# Mutating a minibinder against a DUF2591 domain-containing protein

The binder covers a patch of the target, a DUF2591 domain-containing protein, where a helix face adjoins the edge of a β-strand and the start of another helix. Phenylalanines and alanines make much of this surface nonpolar, with charged and polar side chains nearby.

Target sequence: MSTDRELLELAAKAINGIYDSGTGCISLDGGIDYEQWEPLDDAGDAFRLAAALQFSVDFENGSVWGAGDLDMTRLGKVSVEQPCFRRAIVEAAAEIGRSMP

Starting binder, 73 residues: PLRYKYFVLKNSNGDIIAYAKVPEDSLAESDSDFDFYDPDDNEISSDEFYEVLEEAFENGDGSLELIIEEVDQ

Predicted complex (target, then binder):
């Protein structure tokens, strides 16, 4: 079972970001600039994460799947234990990050 | 770009409430990368889009659907 910190580290990795759990910030430029990043709590951060990974989201079931591009459909449908749009997105992104070397 | 990504916010009845548009090859990192629209195709601000998105989250219904559409020359 992953903690929220572990999920956020993996989700950031999926978009080639560096997450600093001590400050709740992400760097998308290799550690040069950091900005506040709270996709579990902020709709804008969650939306931008989903957009970057080309996700679709079913709010009622908390399920997420990839776009119609062949490479993105490999993710399939991902459902979360506690349905919430933001958590569903972060957990799906974390699955992608977990699969990366 | 020949293709655009559309992120379409729908309610539980399937009605479009709002949508965001960005070129397919965009990194989608910033609000300024998107154009946001209401259901009548009028441009809205990112803040207005996020307010509607947050309301949809609170209702627990509907979807945010990605559609990739080619644009003919």
């Amino acid at each position: 079972m992953s903690t929220d910190r572990e999920l956020l580290e993996l989700a950031a990795k999926a978009i080639n970001g560096i997450y600093d759990s001590g400050t709740g910030c992400i760097s998308l430029d290799g550690g040069i600039d950091y900005e506040q990043w709270e996709p579990l709590d902020d709709a804008g951060d969650a939306f931008r994460l989903a957009a970057a990974l080309q996700f679709s989201v079913d709010f009622e079931n908390g399920s997420v799947w990839g776009a119609g591009d062949l490479d993105m459909t490999r993710l399939g449908k991902v459902s979360v234990e506690q349905p919430c749009f933001r958590r569903a997105i972060v957990e799906a992104a974390a699955e992608i990050g977990r699969s990366m070397p | 770009p020949l293709r655009y990504k559309y992120f379409v916010l729908k309610n539980s009845n399937g009605d479009i409430i709002a949508y965001a548009k960005v070129p397919e090859d965009s990194l989608a990192e910033s609000d300024s990368d998107f154009d946001f629209y209401d259901p009548d195709d009028n441009e809205i601000s990112s803040d207005e889009f996020y307010e509607v998105l947050e309301e949809a989250f609170e209702n627990g219904d509907g979807s945010l659907e990605l559609i990739i559409e080619e644009v003919d020359q």

On the target, the helix face carries Ala43, Gly44, Phe47, Arg48 and Ala51. The strand runs from Phe55 to Asp58, with Phe59 just past its end, and the other helix contributes Phe85 and Arg86. The binder meets them mainly with its helix, its first and fourth strands and several loop residues.

All structures and outcomes here are computed by a structure prediction model, not measured, and real binding may differ. Each mutant is built on the baseline, the best design so far, and compared with it.

## Leu66→Phe

Leu66→Phe comes out ahead of the starting design in the prediction and becomes the baseline. Position 66 lies on the binder's fourth strand, where leucine rests against target Gln54 and Ala67 and its backbone hydrogen-bonds to target Ser56. Phenylalanine keeps the same partners, so the gain may come from a broad, flat ring covering that spot more fully.

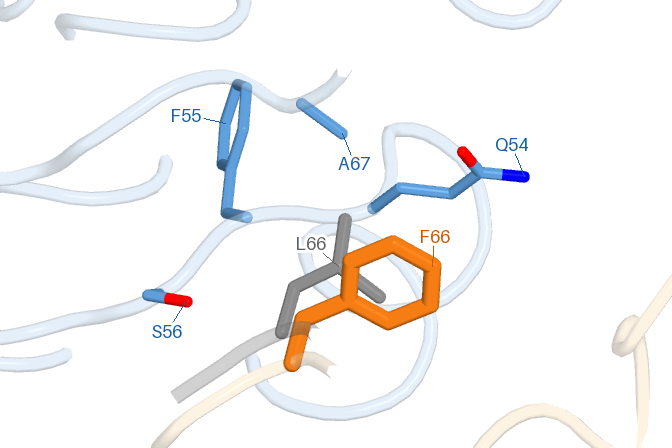
Binder Leu66→Phe, with the old side chain in gray, the new one in orange, and target Gln54, Phe55, Ser56 and Ala67 in blue. Dashes in these pictures mark polar contacts in a single prediction; only those that persist from model to model count as bonds in the text.

## Gly62→Met

The Gly62→Met mutant is predicted to bind more weakly, and glycine stays. This binder residue sits in the loop leading into the fourth strand and makes a backbone-to-backbone hydrogen bond with target Phe59. The bond survives with methionine, so the contacts do not explain the loss. Glycine can adopt backbone angles that strain other residues, and the loop may rely on that freedom.

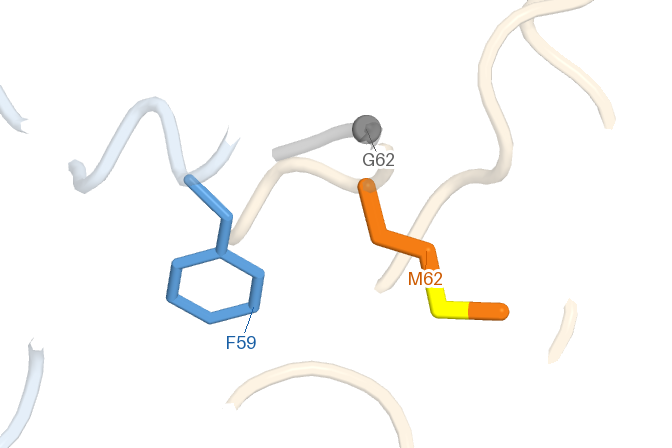
Binder Gly62→Met beside target Phe59.

## Gly62→Tyr + Glu65→Lys + Phe66→Tyr

Together, Gly62→Tyr + Glu65→Lys + Phe66→Tyr are computed to be unfavorable, and none is kept. Binder Tyr62 retains the backbone bond to target Phe59 and adds one to target Glu60. On the binder's fourth strand, Lys65 only grazes target Ser56, as glutamate does, and Tyr66 keeps the contacts of phenylalanine. Elsewhere, binder Lys5 gains a hydrogen bond to the backbone of target Ala51, while binder Leu9 loses touch with target Phe59. Replacing glycine again is a plausible cause, but its effect cannot be separated from the other mutations.

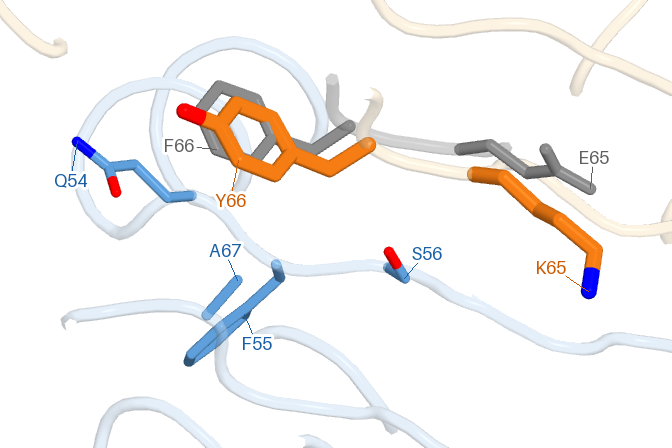
Binder Glu65→Lys + Phe66→Tyr with target Gln54, Phe55, Ser56 and Ala67.

## Phe7→Ile

Phe7→Ile falls behind in the prediction, leaving the baseline unchanged. From the binder's first strand, either side chain touches target Phe47 and Ala51. The mutant even adds contacts elsewhere, pairing binder Ala28, Phe34 and Leu53 with target Ala52, Arg48 and Phe59, respectively. A likely reading is that the smaller, branched isoleucine fits beside target Phe47 less well than an aromatic ring does.

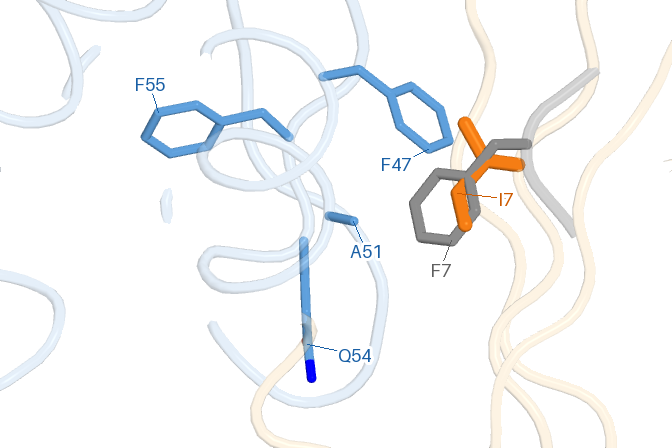
Binder Phe7→Ile with target Phe47, Ala51, Gln54 and Phe55.

## Phe7→Tyr + Glu54→Leu + Leu64→Glu

With Phe7→Tyr + Glu54→Leu + Leu64→Glu, predicted binding is far weaker, and the mutant is discarded. It cannot be placed reliably on the target, so only the old contacts offer clues. In the baseline, binder Phe7 lies against target Phe47 and Ala51. Glu54, on the binder's helix, touches target Ala43 and forms a salt bridge with target Arg86. Leu64, on the binder's fourth strand, contacts target Phe47 and Phe59 and pairs its backbone with target Val57.

The mutations bring a hydroxyl and a negative charge to a nonpolar patch and remove the acidic half of a salt bridge. Any of these could contribute, although burying a carboxylate tends to be especially costly.

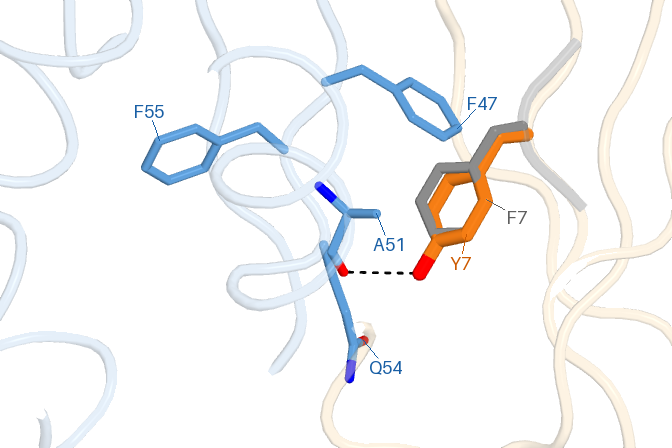
The site of binder Phe7→Tyr, with target Phe47, Ala51, Gln54 and Phe55.

## Phe57→Tyr

Phe57→Tyr is computed to be unfavorable and is not carried forward. In the baseline, this phenylalanine on the binder's helix touches target Phe59 and Phe85. Tyrosine hydrogen-bonds to the backbone of target Pro83 and lies along target Pro83, Cys84 and Phe85, giving up Phe59. Binder Leu53 and Glu54 pick up target Phe59 and Phe85, respectively. Satisfying the hydroxyl may draw the ring away from a better nonpolar contact.

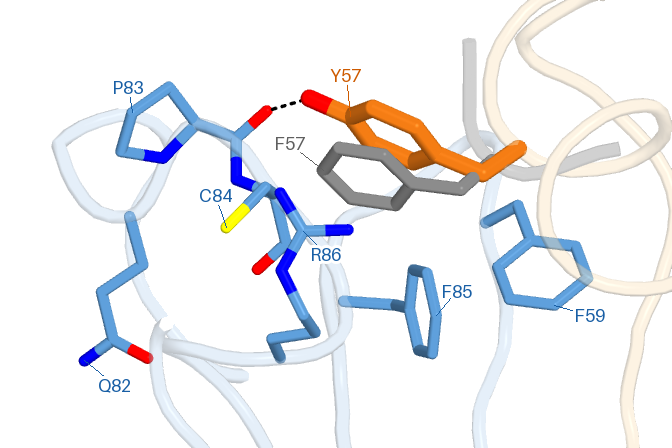
Binder Phe57→Tyr with target Phe59 and the stretch from Gln82 to Arg86.

## Phe57→Asn

The Phe57→Asn mutant is predicted to bind more tightly, so Asn57 joins Phe66 in the baseline. Asparagine stays in contact with target Phe59 and Phe85 and adds a hydrogen bond to the Phe85 backbone. Along the binder's helix, Tyr50 now reaches target Ala43, Leu53 reaches target Phe59, and Glu54 reaches target Phe85. Unlike tyrosine, the short amide finds a backbone partner without leaving either target ring, and its size may let the helix settle closer.

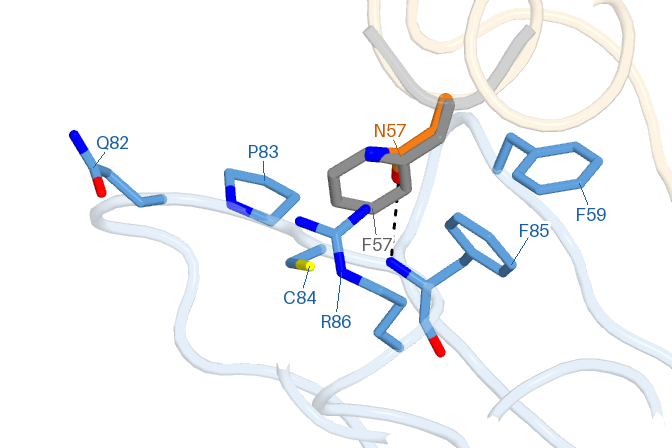
Binder Phe57→Asn with target Phe59, Pro83, Cys84, Phe85 and Arg86.

## Leu53→Met + Asn57→Ser + Phe66→Glu

The prediction puts Leu53→Met + Asn57→Ser + Phe66→Glu behind the baseline, which stands. On the binder's helix, Met53 keeps leucine's contacts with target Phe47, Phe59 and Phe85 and adds target Ala43. Binder Ser57 still touches target Phe59 and Phe85 but lacks asparagine's hydrogen bond. Binder Glu66 retains only target Gln54, losing Ala67 and the backbone bond to Ser56. The losses at binder positions 57 and 66 probably outweigh the gains, which include binder Leu64 touching target Val57, but no single mutation can be blamed.

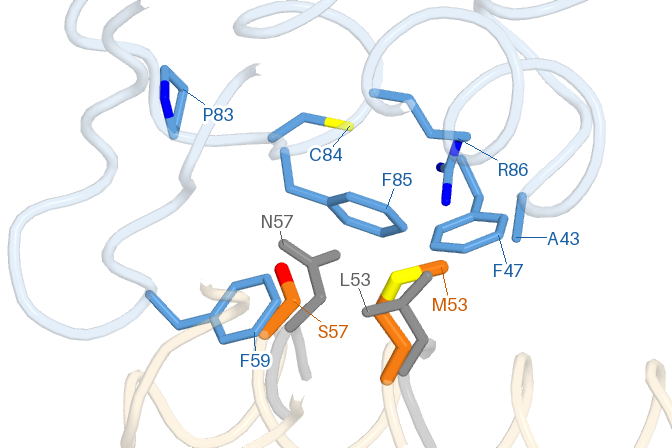
Binder Leu53→Met + Asn57→Ser with target Ala43, Phe47, Phe59 and Pro83 through Arg86.

## Asn59→Lys

Asn59→Lys leaves predicted binding about the same and is not adopted. Neither side chain at this position on the binder's helix makes a lasting contact with the target, which likely explains why the added charge matters so little.

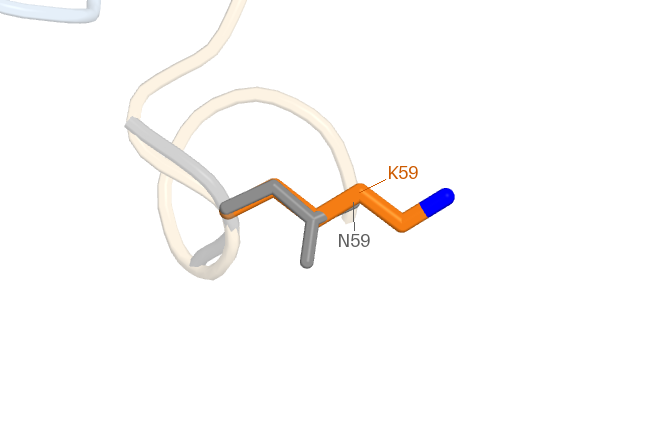
Binder Asn59→Lys, with no target residue near enough to be drawn.

## Tyr37→Phe + Val52→Ala + Ser63→Thr

Tyr37→Phe + Val52→Ala + Ser63→Thr is computed to be favorable, and all three mutations enter the baseline. Binder positions 37, on the third strand, and 52, on the helix, have no persistent target contact before or after. On the binder's fourth strand, Ser63 only brushes target Val57, Asp58 and Phe59, whereas threonine rests against Asp58. Binder Leu53 meanwhile loses target Phe59.

Threonine suits β-strands and may steady this one against the target's strand. The other two mutations could act through the binder's own fold, however, so the credit belongs to the set.

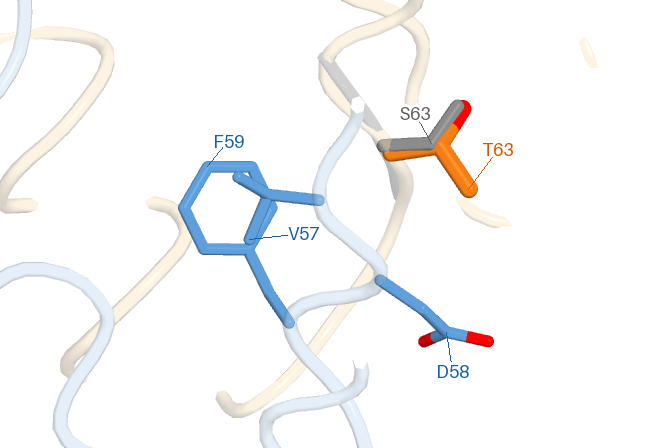
Binder Ser63→Thr with target Val57, Asp58 and Phe59.

## Ala56→Leu

Weaker binding is predicted for Ala56→Leu, so alanine remains. Both side chains reach target Phe59 from the binder's helix. With leucine, binder Leu53 and Leu64 gain target Phe59 and Val57, but binder Leu9, Phe36 and Tyr50 lose target Phe59, Phe47 and Ala43, respectively. The pattern suggests that extra bulk here shifts the rest of the interface.

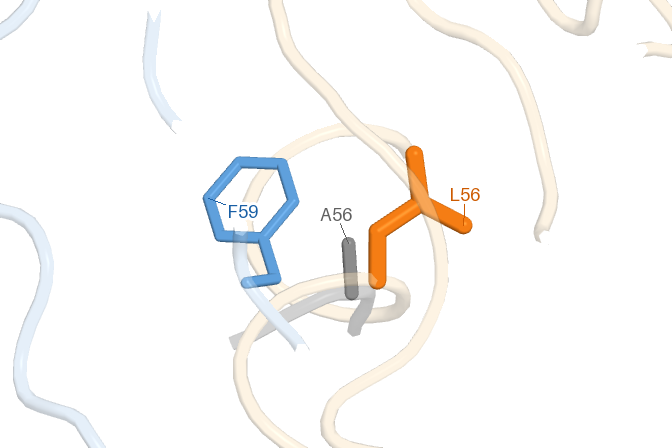
Binder Ala56→Leu next to target Phe59.

## Ala56→Glu

Ala56→Glu comes out behind in the prediction and is dropped. Glutamate still touches target Phe59, binder Leu53 gains that ring, and binder Gly60 forms a backbone bond with target Glu60. However, binder Leu53 loses target Phe47, and binder Thr63 loses target Asp58. Since a nonpolar and a charged replacement both do worse, size is the likely shared problem, with charge beside the ring perhaps a further cost.

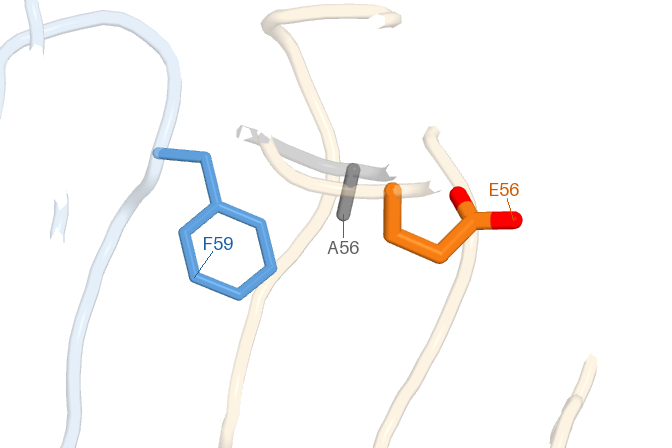
Binder Ala56→Glu next to target Phe59.

## Ala28→Met

Ala28→Met is computed to be unfavorable, and the baseline holds. In this binder loop, the baseline's alanine only skims target Arg48, while methionine lies against target Ala51 and Ala52. Binder Lys5 gains contact with target Gln54 and a hydrogen bond to the backbone of target Ala51, and binder Leu64 gains target Val57. Binder Phe34, though, loses target Ala51. Methionine may be displacing a ring that serves that spot better.

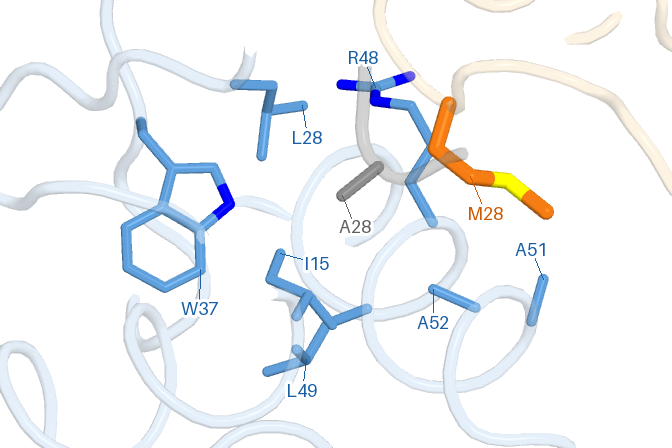
Binder Ala28→Met amid target residues including Leu28, Trp37, Arg48, Ala51 and Ala52.

## Tyr50→Asn + Leu64→Glu + Glu65→Asp

Tyr50→Asn + Leu64→Glu + Glu65→Asp lands far behind in the prediction and is set aside. No dependable bound arrangement emerges for it. In the baseline, Tyr50 on the binder's helix covers target Ala43, Gly44 and Phe47 and hydrogen-bonds to target Arg48, a span asparagine is probably too short to match. Binder Leu64 contacts target Phe47 and Phe59, while binder Glu65 hardly reaches target Ser56. Both mutants containing Leu64→Glu suffer large losses, which casts suspicion on a charge there, although that mutation is never tested alone.

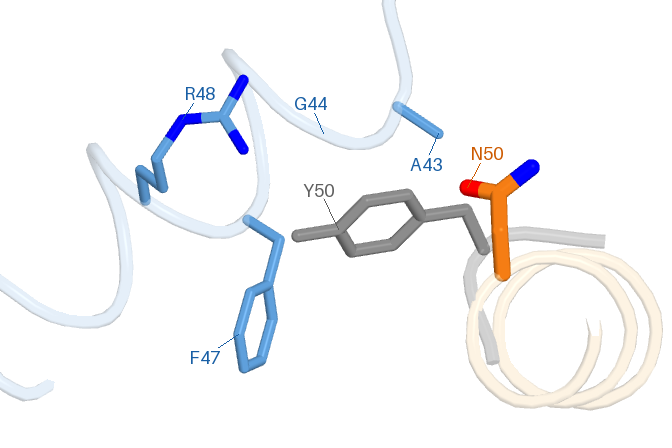
Binder Tyr50→Asn, laid onto the baseline's pose, with target Ala43, Gly44, Phe47 and Arg48.

## Glu29→Trp

Glu29→Trp comes out about level with the baseline in the prediction, and glutamate stays. From a binder loop, glutamate touches target Leu28, and tryptophan extends this to target Ile15. At the rim of the interface, the added contact may only offset the cost of leaving a large ring partly exposed.

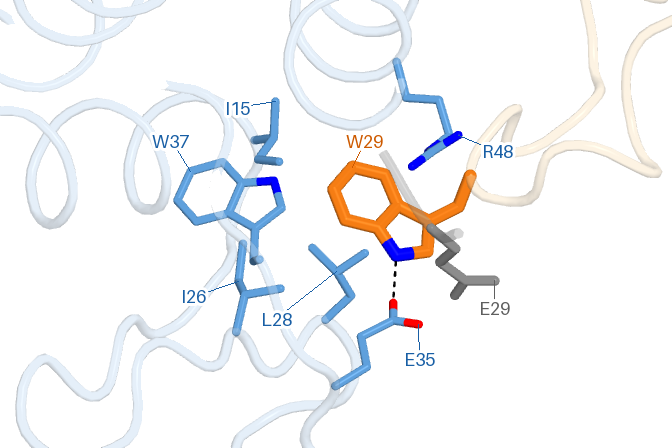
Binder Glu29→Trp with target Ile15, Ile26, Leu28, Glu35, Trp37 and Arg48.

## Ser26→Leu

The computed effect of Ser26→Leu is roughly neutral, so it is not kept. Serine in this binder loop lightly touches target Ala51 and Ala52, and leucine finds no consistent partner. Binder Thr63 also loses target Asp58, which suggests that this contact is not decisive by itself.

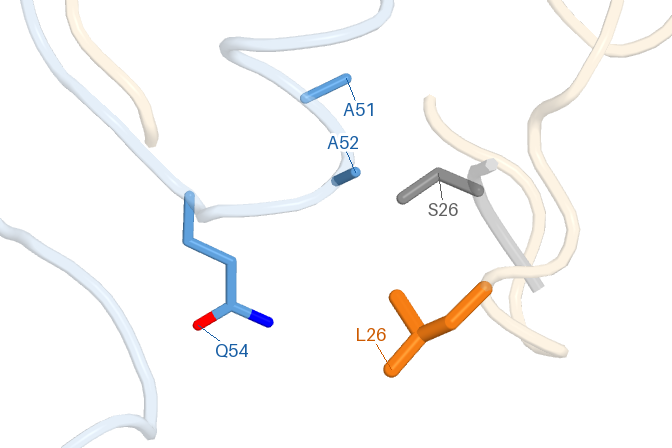
Binder Ser26→Leu with target Ala51, Ala52 and Gln54.

## Tyr37→Phe + Val52→Ala + Phe57→Asn + Ser63→Thr + Leu66→Phe

The best design overall carries these five mutations. It is predicted to bind far more tightly than the starting binder, and its interface is modelled with confidence.

Final binder sequence: PLRYKYFVLKNSNGDIIAYAKVPEDSLAESDSDFDFFDPDDNEISSDEFYEALEEANENGDGTLEFIIEEVDQ

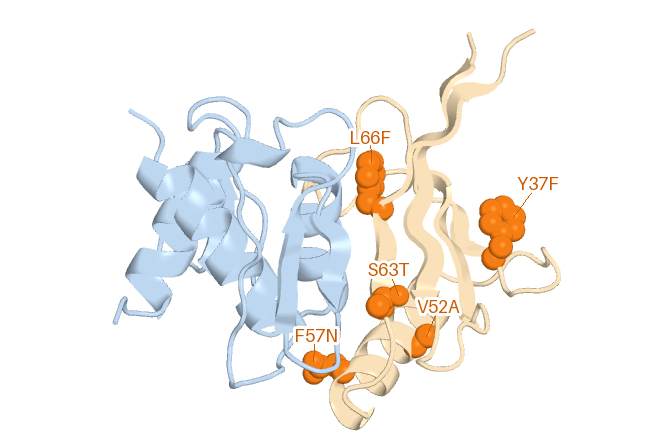
The final complex, with the target in pale blue, the binder in pale orange and the side chains that differ from the start as orange spheres.

## What this target wants from a binder

The predictions favor a nonpolar cover over target Phe47 and Phe59. Binder Phe7, Phe34, Phe36, Phe49, Tyr50 and Leu53 surround the first ring, binder Leu9, Ala56 and Asn57 meet the second, and binder Leu64 bridges both. Fit appears to matter at each binder position: phenylalanine does better than isoleucine at 7 and leucine at 66, while alanine beats both larger residues tried at 56.

Around that core, the favored design pairs the backbone of binder Gly62 and Leu64 with target Phe59 and Val57. Binder Tyr50 hydrogen-bonds to target Arg48, and binder Glu54 forms a salt bridge with target Arg86. At binder position 57, a short amide that reaches the backbone of target Phe85 is preferred to either aromatic residue tried. Binder Phe37, Ala52 and Thr63 are supported only as a group.

The predictions argue against replacing binder Gly62, against adding bulk at binder positions 28 and 56 and, on the evidence of combined mutations only, against acidic side chains at 64 and 66. The mutations tried at binder positions 26, 29 and 59 make little difference. Several mutants gain contacts and still come out behind, so preserving the fit of the core looks more valuable than reaching for new partners.